The target is a DUF5348 domain-containing protein from Bacillota.

Target sequence: MKGGALFYNPENDRMGIYFDDGTTESGLHCGDPMEVKVDGKWVSTRLEMSEQWYLVGIKDVDSIDGLKVRL

Starting nanobody, numbered sequentially along the chain: QVQLVESGGGLVQAGGSLRLACIASGRVSSRTPFAWFRQAPGKEREFVAAILDFIDLTYYGESVKGRFTISRDNAKNTVYLQMNRLKPEDTAVYFCAANLGNSLNVTDPKSYDFWGQGTQVTVSS

Computed backbone of the complex, before any changes:
């Protein structure tokens, strides 16, 4: 699995990933699956968009920017 | 439309410390990735460190990990490189760089759109 951190990319209005190896995914799409690290545990989710980008089932976060993810 | 000006270089004895600063102006934001690279005579540019401050993410080259610390002061649009336990092999011109594009390979100098003029760091034995 390839780990990294989510970021909002204002250049294309999409979420991207800065990977741990220094490479970047610049634009994710709705429905893209991933695992996100919450409270020390990896949780399966997917990226979606409504009023803002969010991860399905992930609550009580101020923003998904900076959340640790892996593909 | 970005200007980067490095400062803080100089001559220092092995084991010493220096703090470099890179003042950024123009169209930069809190989300702008910054990096330090260095180049010794006759060698290619080597990645030193990078900061993506808006998500608290930093990267370090293997040869500087544990000795150098990159940080950013968003209010002053200034990026710092604290260099501790300096060695003669750290002698180089140090460059600040910024990425404004969509694509970033953090350690690849081709990913950075704007560069400073560089500041010389010389570490004597």
């Amino acid at each position: 699995m390839k780990g990294g951190a989510l970021f909002y990319n204002p250049e294309n209005d999409r979420m991207g990933i800065y990977f741990d190896d220094g490479t970047t995914e610049s634009g994710l799409h709705c429905g893209d699956p991933m695992e996100v690290k919450v409270d020390g545990k990896w949780v399966s989710t997917r990226l979606e968009m409504s009023e803002q980008w969010y991860l399905v089932g992930i609550k009580d976060v101020d923003s998904i920017d900076g959340l640790k993810v892996r593909l | 439309q970005v200007q980067l000006v490095e400062s803080g270089g100089g001559l220092v004895q092995a084991g010493g410390s220096l703090r470099l600063a890179c003042i950024a102006s123009g169209r930069v934001s809190s989300r702008t990735p910054f990096a330090w690279f260095r180049q010794a005579p006759g060698k290619e540019r080597e990645f030193v460190a990078a900061i993506l401050d808006f998500i608290d993410l930093t990267y370090y080259g293997e040869s500087v990990k544990g000795r150098f610390t990159i940080s950013r002061d968003n209010a002053k649009n200034t990026v710092y490189l604290q260099m501790n336990r300096l060695k003669p092999e750290d002698t180089a011109v140090y460059f600040c760089a910024a990425n404004l594009g969509n694509s970033l390979n953090v350690t690849d100098p081709k990913s950075y759109d704007f560069w400073g003029q560089g500041t010389q760091v010389t570490v004597s034995s």

Nothing here is measured in the laboratory: all structures and effects on binding are computational predictions.

The first trial substitutes L104I in the binder's CDR3, and predicted binding goes up. The starting design cannot be placed reliably on the target, whereas I104 rests against target Y18 and hydrogen-bonds through its main chain to T24. With no earlier pose to compare, the advantage of isoleucine is unexplained. The variant becomes the incumbent, the design on which the next trial builds.

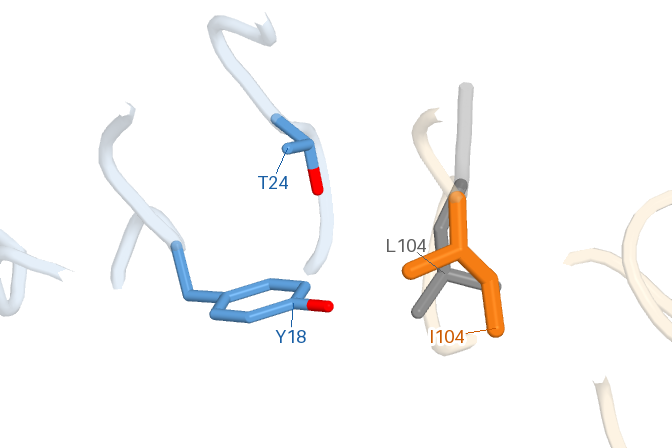
L104I beside target Y18 and T24, with the old side chain in gray, the new one in orange and target residues in blue. Only one of the repeated predictions is pictured each time, with dashes for its possible hydrogen bonds; only those that persist from model to model count as bonds in the text.

It would seem from the modelling that I55S, in CDR2, leaves affinity far lower. I55 lies against target Y18 and G66, while the serine variant has no dependable pose. A small polar side chain probably cannot replace that hydrophobic surface, and I55 stays.

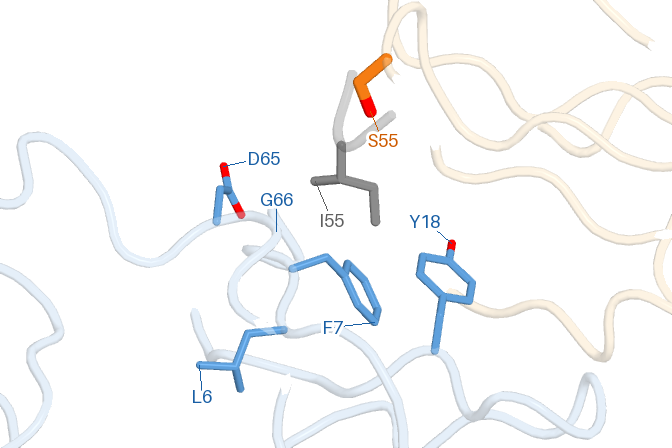
I55S laid onto the earlier pose, near target F7, Y18, D65 and G66.

F54R, also in CDR2, is predicted to reduce affinity sharply compared with the incumbent. F54 meets the ring of target F7, and with arginine the binding mode becomes uncertain. A flexible, charged side chain is presumably a poor stand-in for an aromatic ring here. F54 is retained.

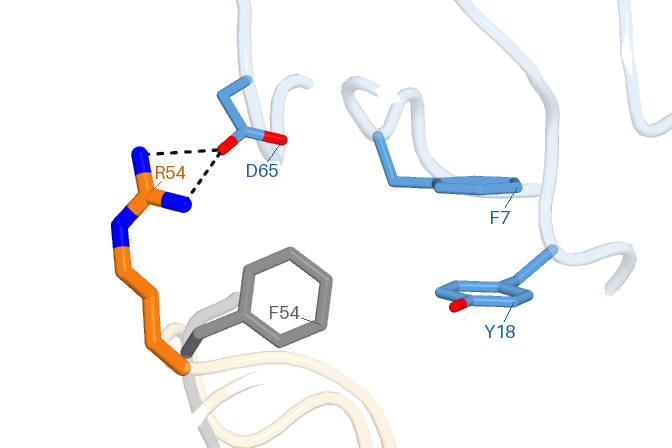
F54R with target F7, Y18 and D65.

Introduced into CDR1, R31L gives a computed affinity that is severely compromised. R31 forms a salt bridge with target D65 and a hydrogen bond to the backbone of Y8. The leucine side chain can make neither, which likely explains why no credible pose remains. The substitution is dropped.

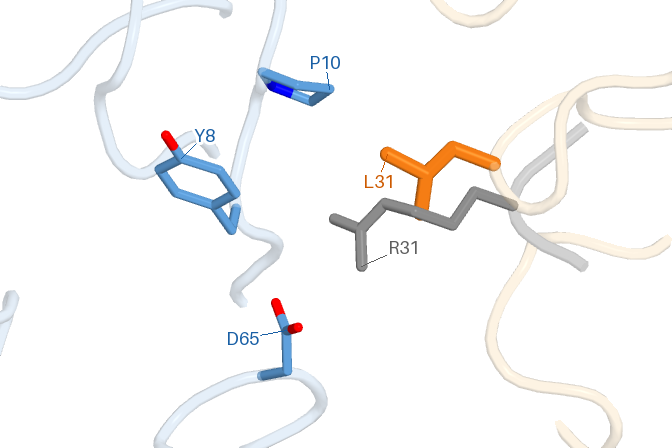
R31L superimposed on the earlier pose, with target Y8, P10 and D65.

Between the incumbent and a variant carrying R31W with T107N, the better predicted binder is the incumbent, by a wide margin. The variant has no well-defined pose. In CDR3, T107 only grazes target G22, so suspicion falls on the lost arginine, whose charge tryptophan cannot supply, although the pairing leaves this unproven.

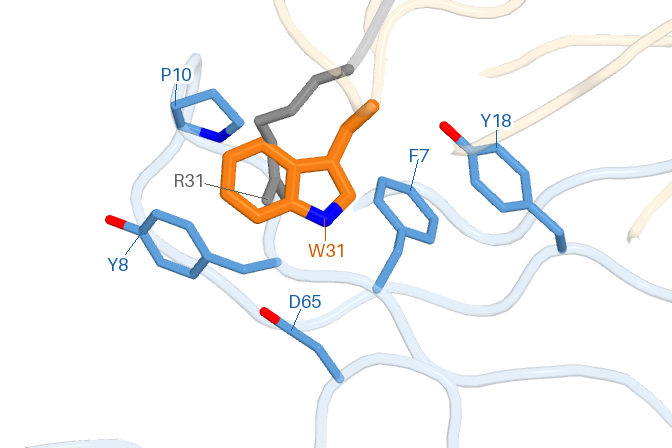
R31W among target F7, Y8, P10, Y18 and D65.

With L57M in CDR2 and I104M in CDR3, predicted binding rises. L57 touches only target Y18, whereas the longer, more flexible methionine also reaches A5 and D20. M104 keeps the contacts of I104. Elsewhere, binder I55 gains contact with target A5, and the main chains of binder D56 and N102 hydrogen-bond to target K68 and Y18, respectively. A closer fit of CDR2 is plausible, but the credit cannot be divided. Both methionines are carried forward.

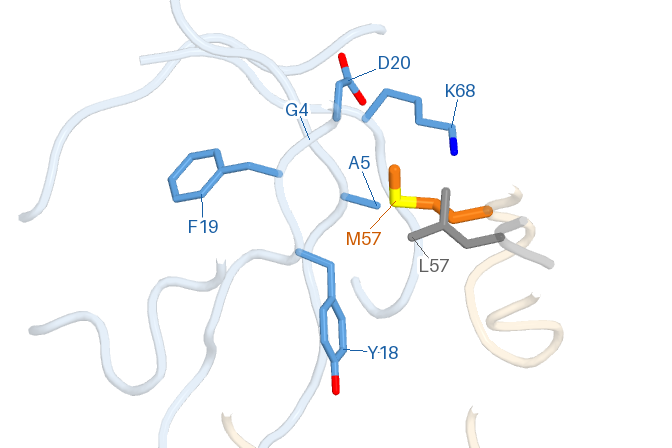
L57M with nearby target residues, including A5, Y18, D20 and K68.

Together, I55A in CDR2 and N102A in CDR3 appear to leave modelled affinity much lower. In the incumbent, I55 covers target A5, F7, Y18 and G66, while N102 lies against E11 and bonds through its backbone to Y18. The variant cannot be positioned with confidence and is discarded. The result echoes I55S, though N102A may contribute.

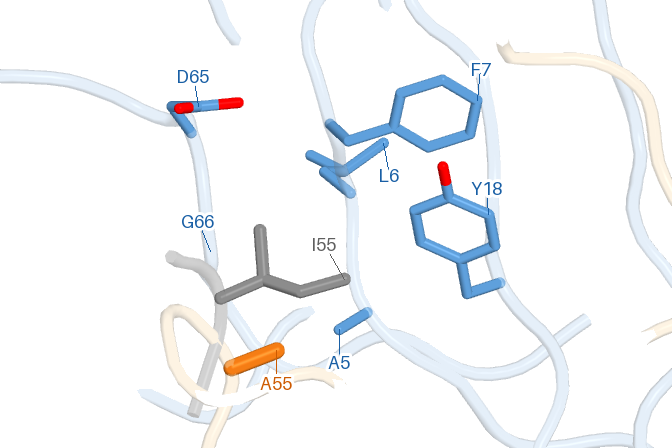
I55A facing target A5, F7, Y18 and G66.

Relative to the incumbent, M57K is predicted to reduce affinity. Lysine keeps the contact with target Y18 and forms a salt bridge with D20, but gives up A5. Binder I55 also loses A5, and binder D56 loses its bond to K68. The new ion pair apparently does not repay the looser fit of the loop, so M57 stays.

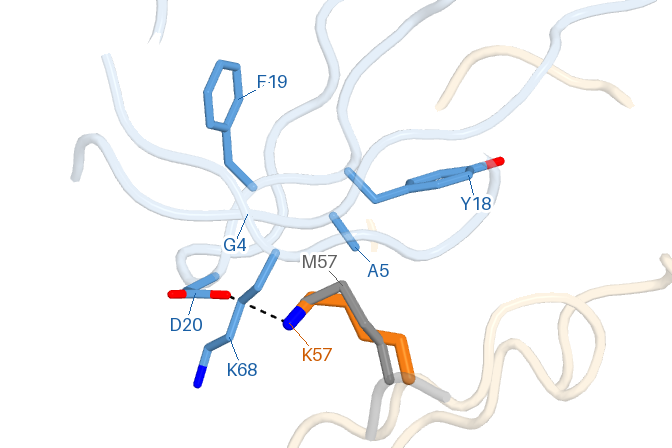
M57K near target A5, Y18, D20 and K68.

Placed in CDR3, G101R improves the computed affinity. Glycine and arginine alike only brush target E11, so the contacts do not explain the gain. Longer-range attraction to the glutamate or a less flexible loop might contribute. This variant is the new incumbent.

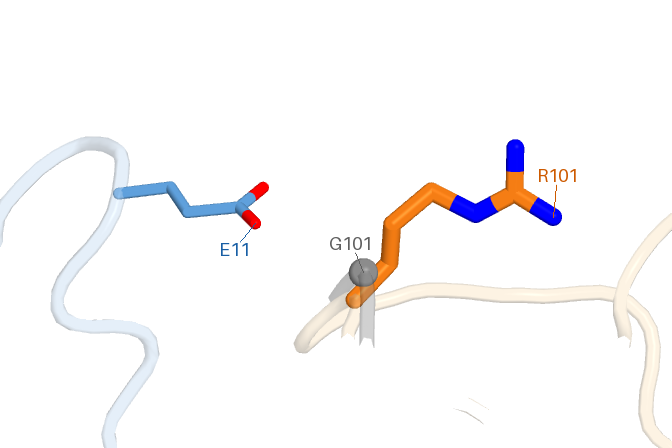
G101R next to target E11.

Of the incumbent and a variant with N102P and N105D in CDR3, neither is clearly the better predicted binder. N102 touches target P10 and E11 and hydrogen-bonds to E11 and Y18, and proline exchanges all this for contact with F7. Meanwhile the backbone of binder S103 bonds to target Y18 and T24, and binder M104 pairs backbone to backbone with T24. Position 105 stays at the fringe of target G22 and T23. Gains and losses may cancel, and the incumbent stands.

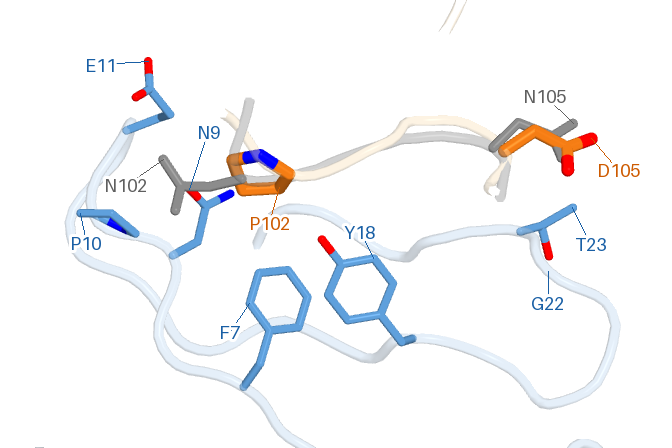
N102P and N105D, with target residues including F7, E11, Y18 and T23.

For N102V alone, predicted binding goes up. Valine lies against target F7, E11 and Y18 and keeps a main-chain bond to E11, while giving up P10 and the other hydrogen bonds of asparagine. The backbone bonds seen with proline appear again at binder S103 and M104, although M104 loses its earlier bond to target T24 and binder M57 leaves Y18. A compact hydrophobic residue seems to suit the aromatic patch and may help the adjoining backbone settle. V102 is adopted.

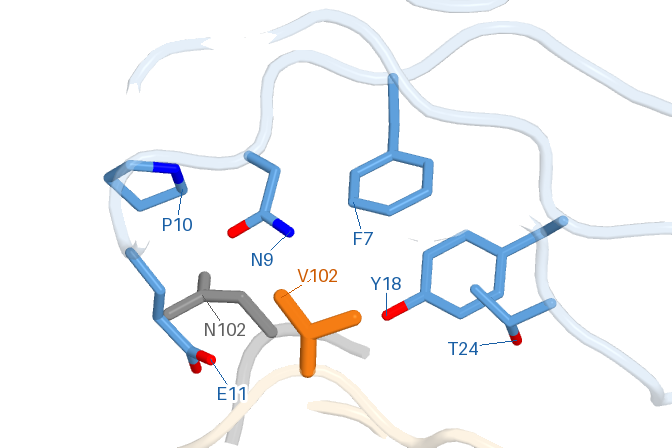
N102V among target residues including F7, E11, Y18 and T24.

The pair D56G in CDR2 and T107I in CDR3 would seem to leave predicted affinity about where it was. Position 56 has no lasting target contact before or after, and position 107 goes from skimming D21 and G22 to skimming D21 alone. Binder M57 regains target Y18. Both sites look peripheral, and neither substitution is kept.

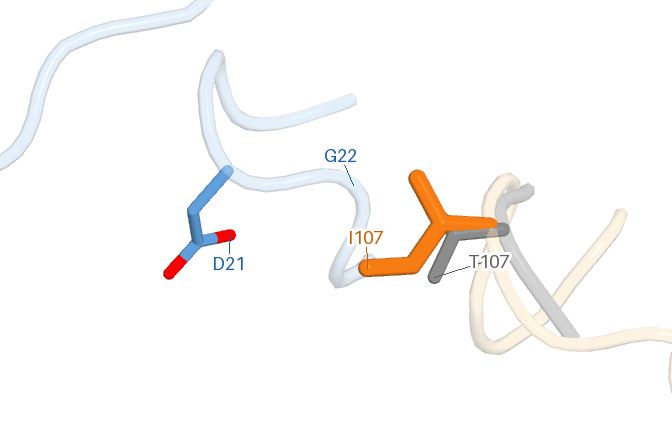
T107I beside target D21 and G22.

L52Y, in CDR2, is predicted roughly to preserve the incumbent's affinity. Tyrosine rests on target Y18 just as leucine does. Binder M57 gains target D20, but binder R31 loses its bond to Y8 and binder F54 slips off F7. The larger ring seems to be accommodated without net benefit, so L52 remains.

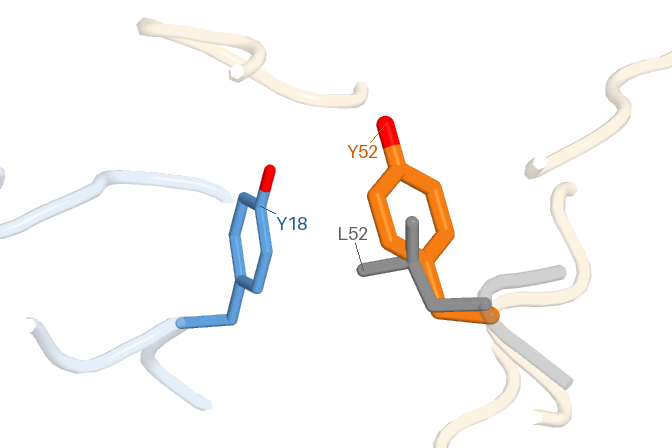
L52Y against target Y18.

Introduced together into CDR3, R101H and S103Q give a computed affinity that is essentially conserved. Histidine contacts and hydrogen-bonds to target E11, which arginine hardly reaches. Glutamine keeps the backbone bonds of serine to Y18 and T24 and adds packing on Y18. Binder M57, V102 and M104 also gain contacts, while binder V106 loses target Y18. Added contacts need not mean a better design, and the incumbent is unchanged.

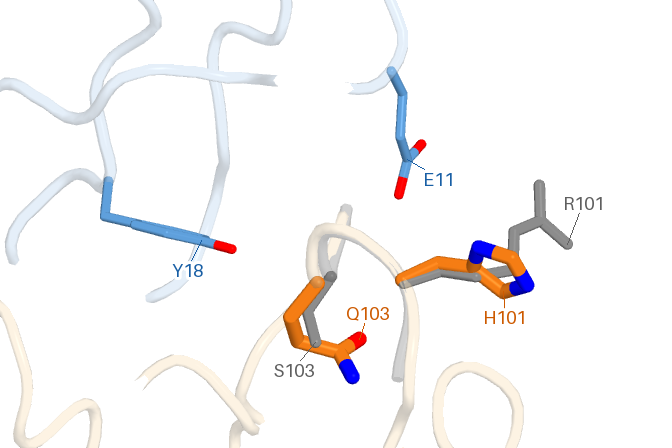
S103Q and R101H with target E11 and Y18.

Set against the CDR2 variant Y59R, the incumbent is by far the better predicted binder. Y59 hydrogen-bonds to the backbone of target F19 and lies over D20 and G22. Arginine yields no trustworthy pose despite the nearby aspartate, which suggests that a rigid ring with a well-placed hydroxyl matters more than complementary charge.

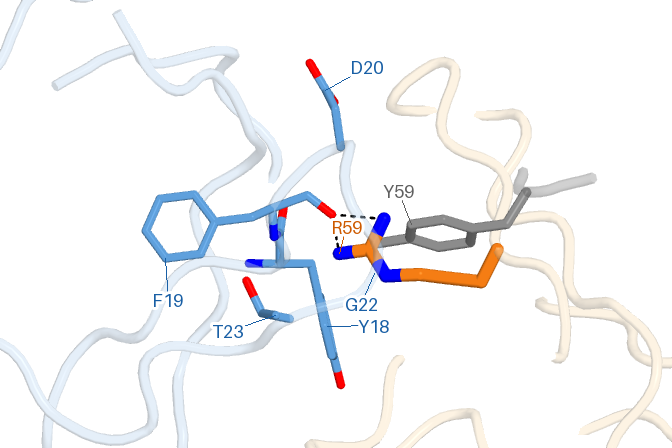
Y59R near target F19, D20 and G22.

When R31Y is combined with V102S, predicted binding falls steeply. A pose survives, but Y31 makes no persistent contact in place of arginine's links to target Y8 and D65. S102 touches P10 and E11 and bonds through its backbone to Y18, abandoning valine's packing on F7 and Y18. Binder F54 loses target F7 and binder S103 loses its backbone bonds, against small gains at M57 and M104. Either substitution could be responsible, and both are set aside.

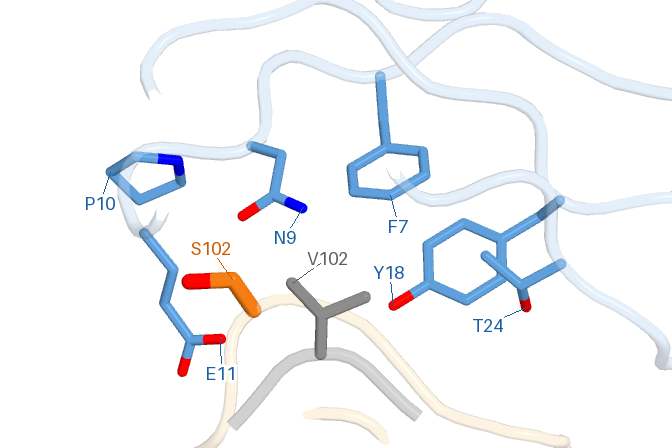
V102S with target F7, P10, E11 and Y18.

The models suggest that I55L with M104S leaves affinity much as it was. Leucine still covers target F7 and Y18, trading G66 for A5, and binder M57 regains Y18. Serine loses methionine's contact with target S26 but keeps the backbone pairing with T24. Position 55 thus appears to accept another bulky aliphatic residue, while position 104 may now act mainly through its main chain. The incumbent is retained.

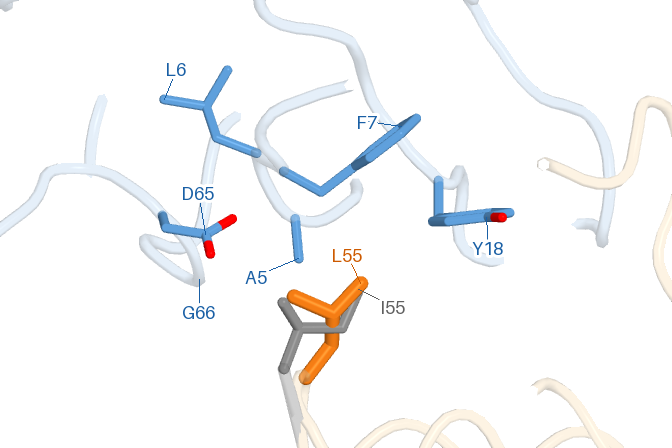
I55L among target A5, F7, Y18 and G66.

L52V with R101P is predicted to enhance affinity over the incumbent. Valine maintains the contact with target Y18, and proline sits against P10 and E11, where arginine only skirts E11. Binder F54 gains target D65, and binder M104 adds packing and a hydrogen bond at T24, while binder V102 relinquishes E11 and Y18. Proline may stiffen CDR3 in a useful shape, but its effect is not separated from that of valine. Both are carried forward.

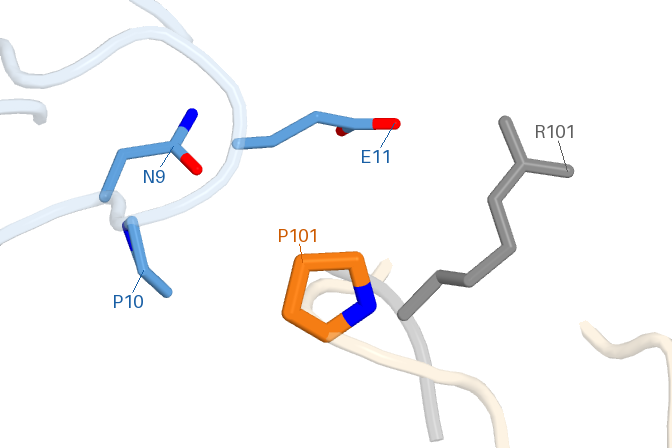
R101P beside target N9, P10 and E11.

Substituted into CDR2, Y59H leaves the computed affinity badly compromised. No reliable pose replaces the one in which tyrosine bonds to target F19 and covers D20 and G22. Histidine is aromatic and can hydrogen-bond, but is probably too short to do both jobs here. Y59 stays.

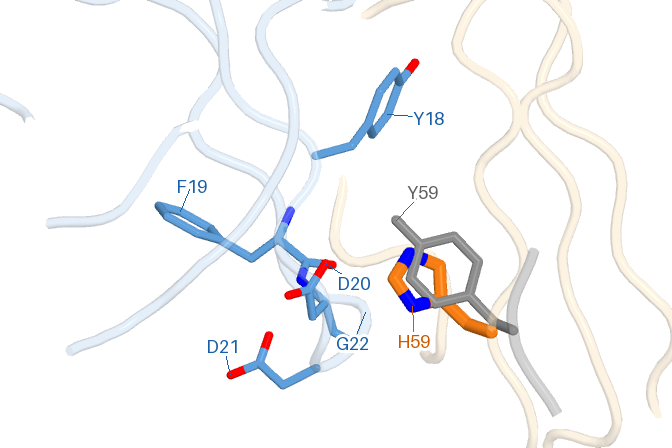
Y59H near target F19, D20, D21 and G22.

The best design overall differs from the start by L52V, L57M, G101P, N102V and L104M. It has a confidently modelled interface and is predicted to bind far better than the starting nanobody.

Final sequence: QVQLVESGGGLVQAGGSLRLACIASGRVSSRTPFAWFRQAPGKEREFVAAIVDFIDMTYYGESVKGRFTISRDNAKNTVYLQMNRLKPEDTAVYFCAANLPVSMNVTDPKSYDFWGQGTQVTVSS

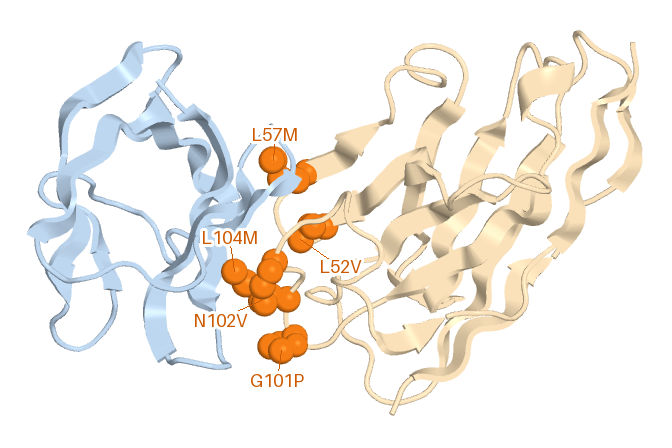
The whole final complex, with the target in pale blue, the binder in pale orange and the side chains that differ from the start as orange spheres.

On this target, the predictions favor hydrophobic cover for the strand surface formed by A5, F7 and Y18. The binder supplies it with an aromatic ring at 54, a bulky aliphatic residue at 55, methionine at 57 and valine at 102, supported by V52 and V106. Polar anchors accompany this patch: binder R31 engages target D65 and the backbone of Y8, and binder Y59 reaches the backbone of F19. Every variant that replaces either anchor fares much worse.

In CDR3, the models favor a main chain that can hydrogen-bond from binder positions 103, 104 and 106 to target Y18, T24 and G22, with proline at 101 fitting against target P10 and E11. Side chains at binder positions 52, 56, 103, 104, 105 and 107 appear more forgiving, though most of that evidence comes from paired substitutions. The predictions argue against shrinking position 55, and against putting a positive charge at 54, 57 or 59 merely because an acidic target residue is nearby.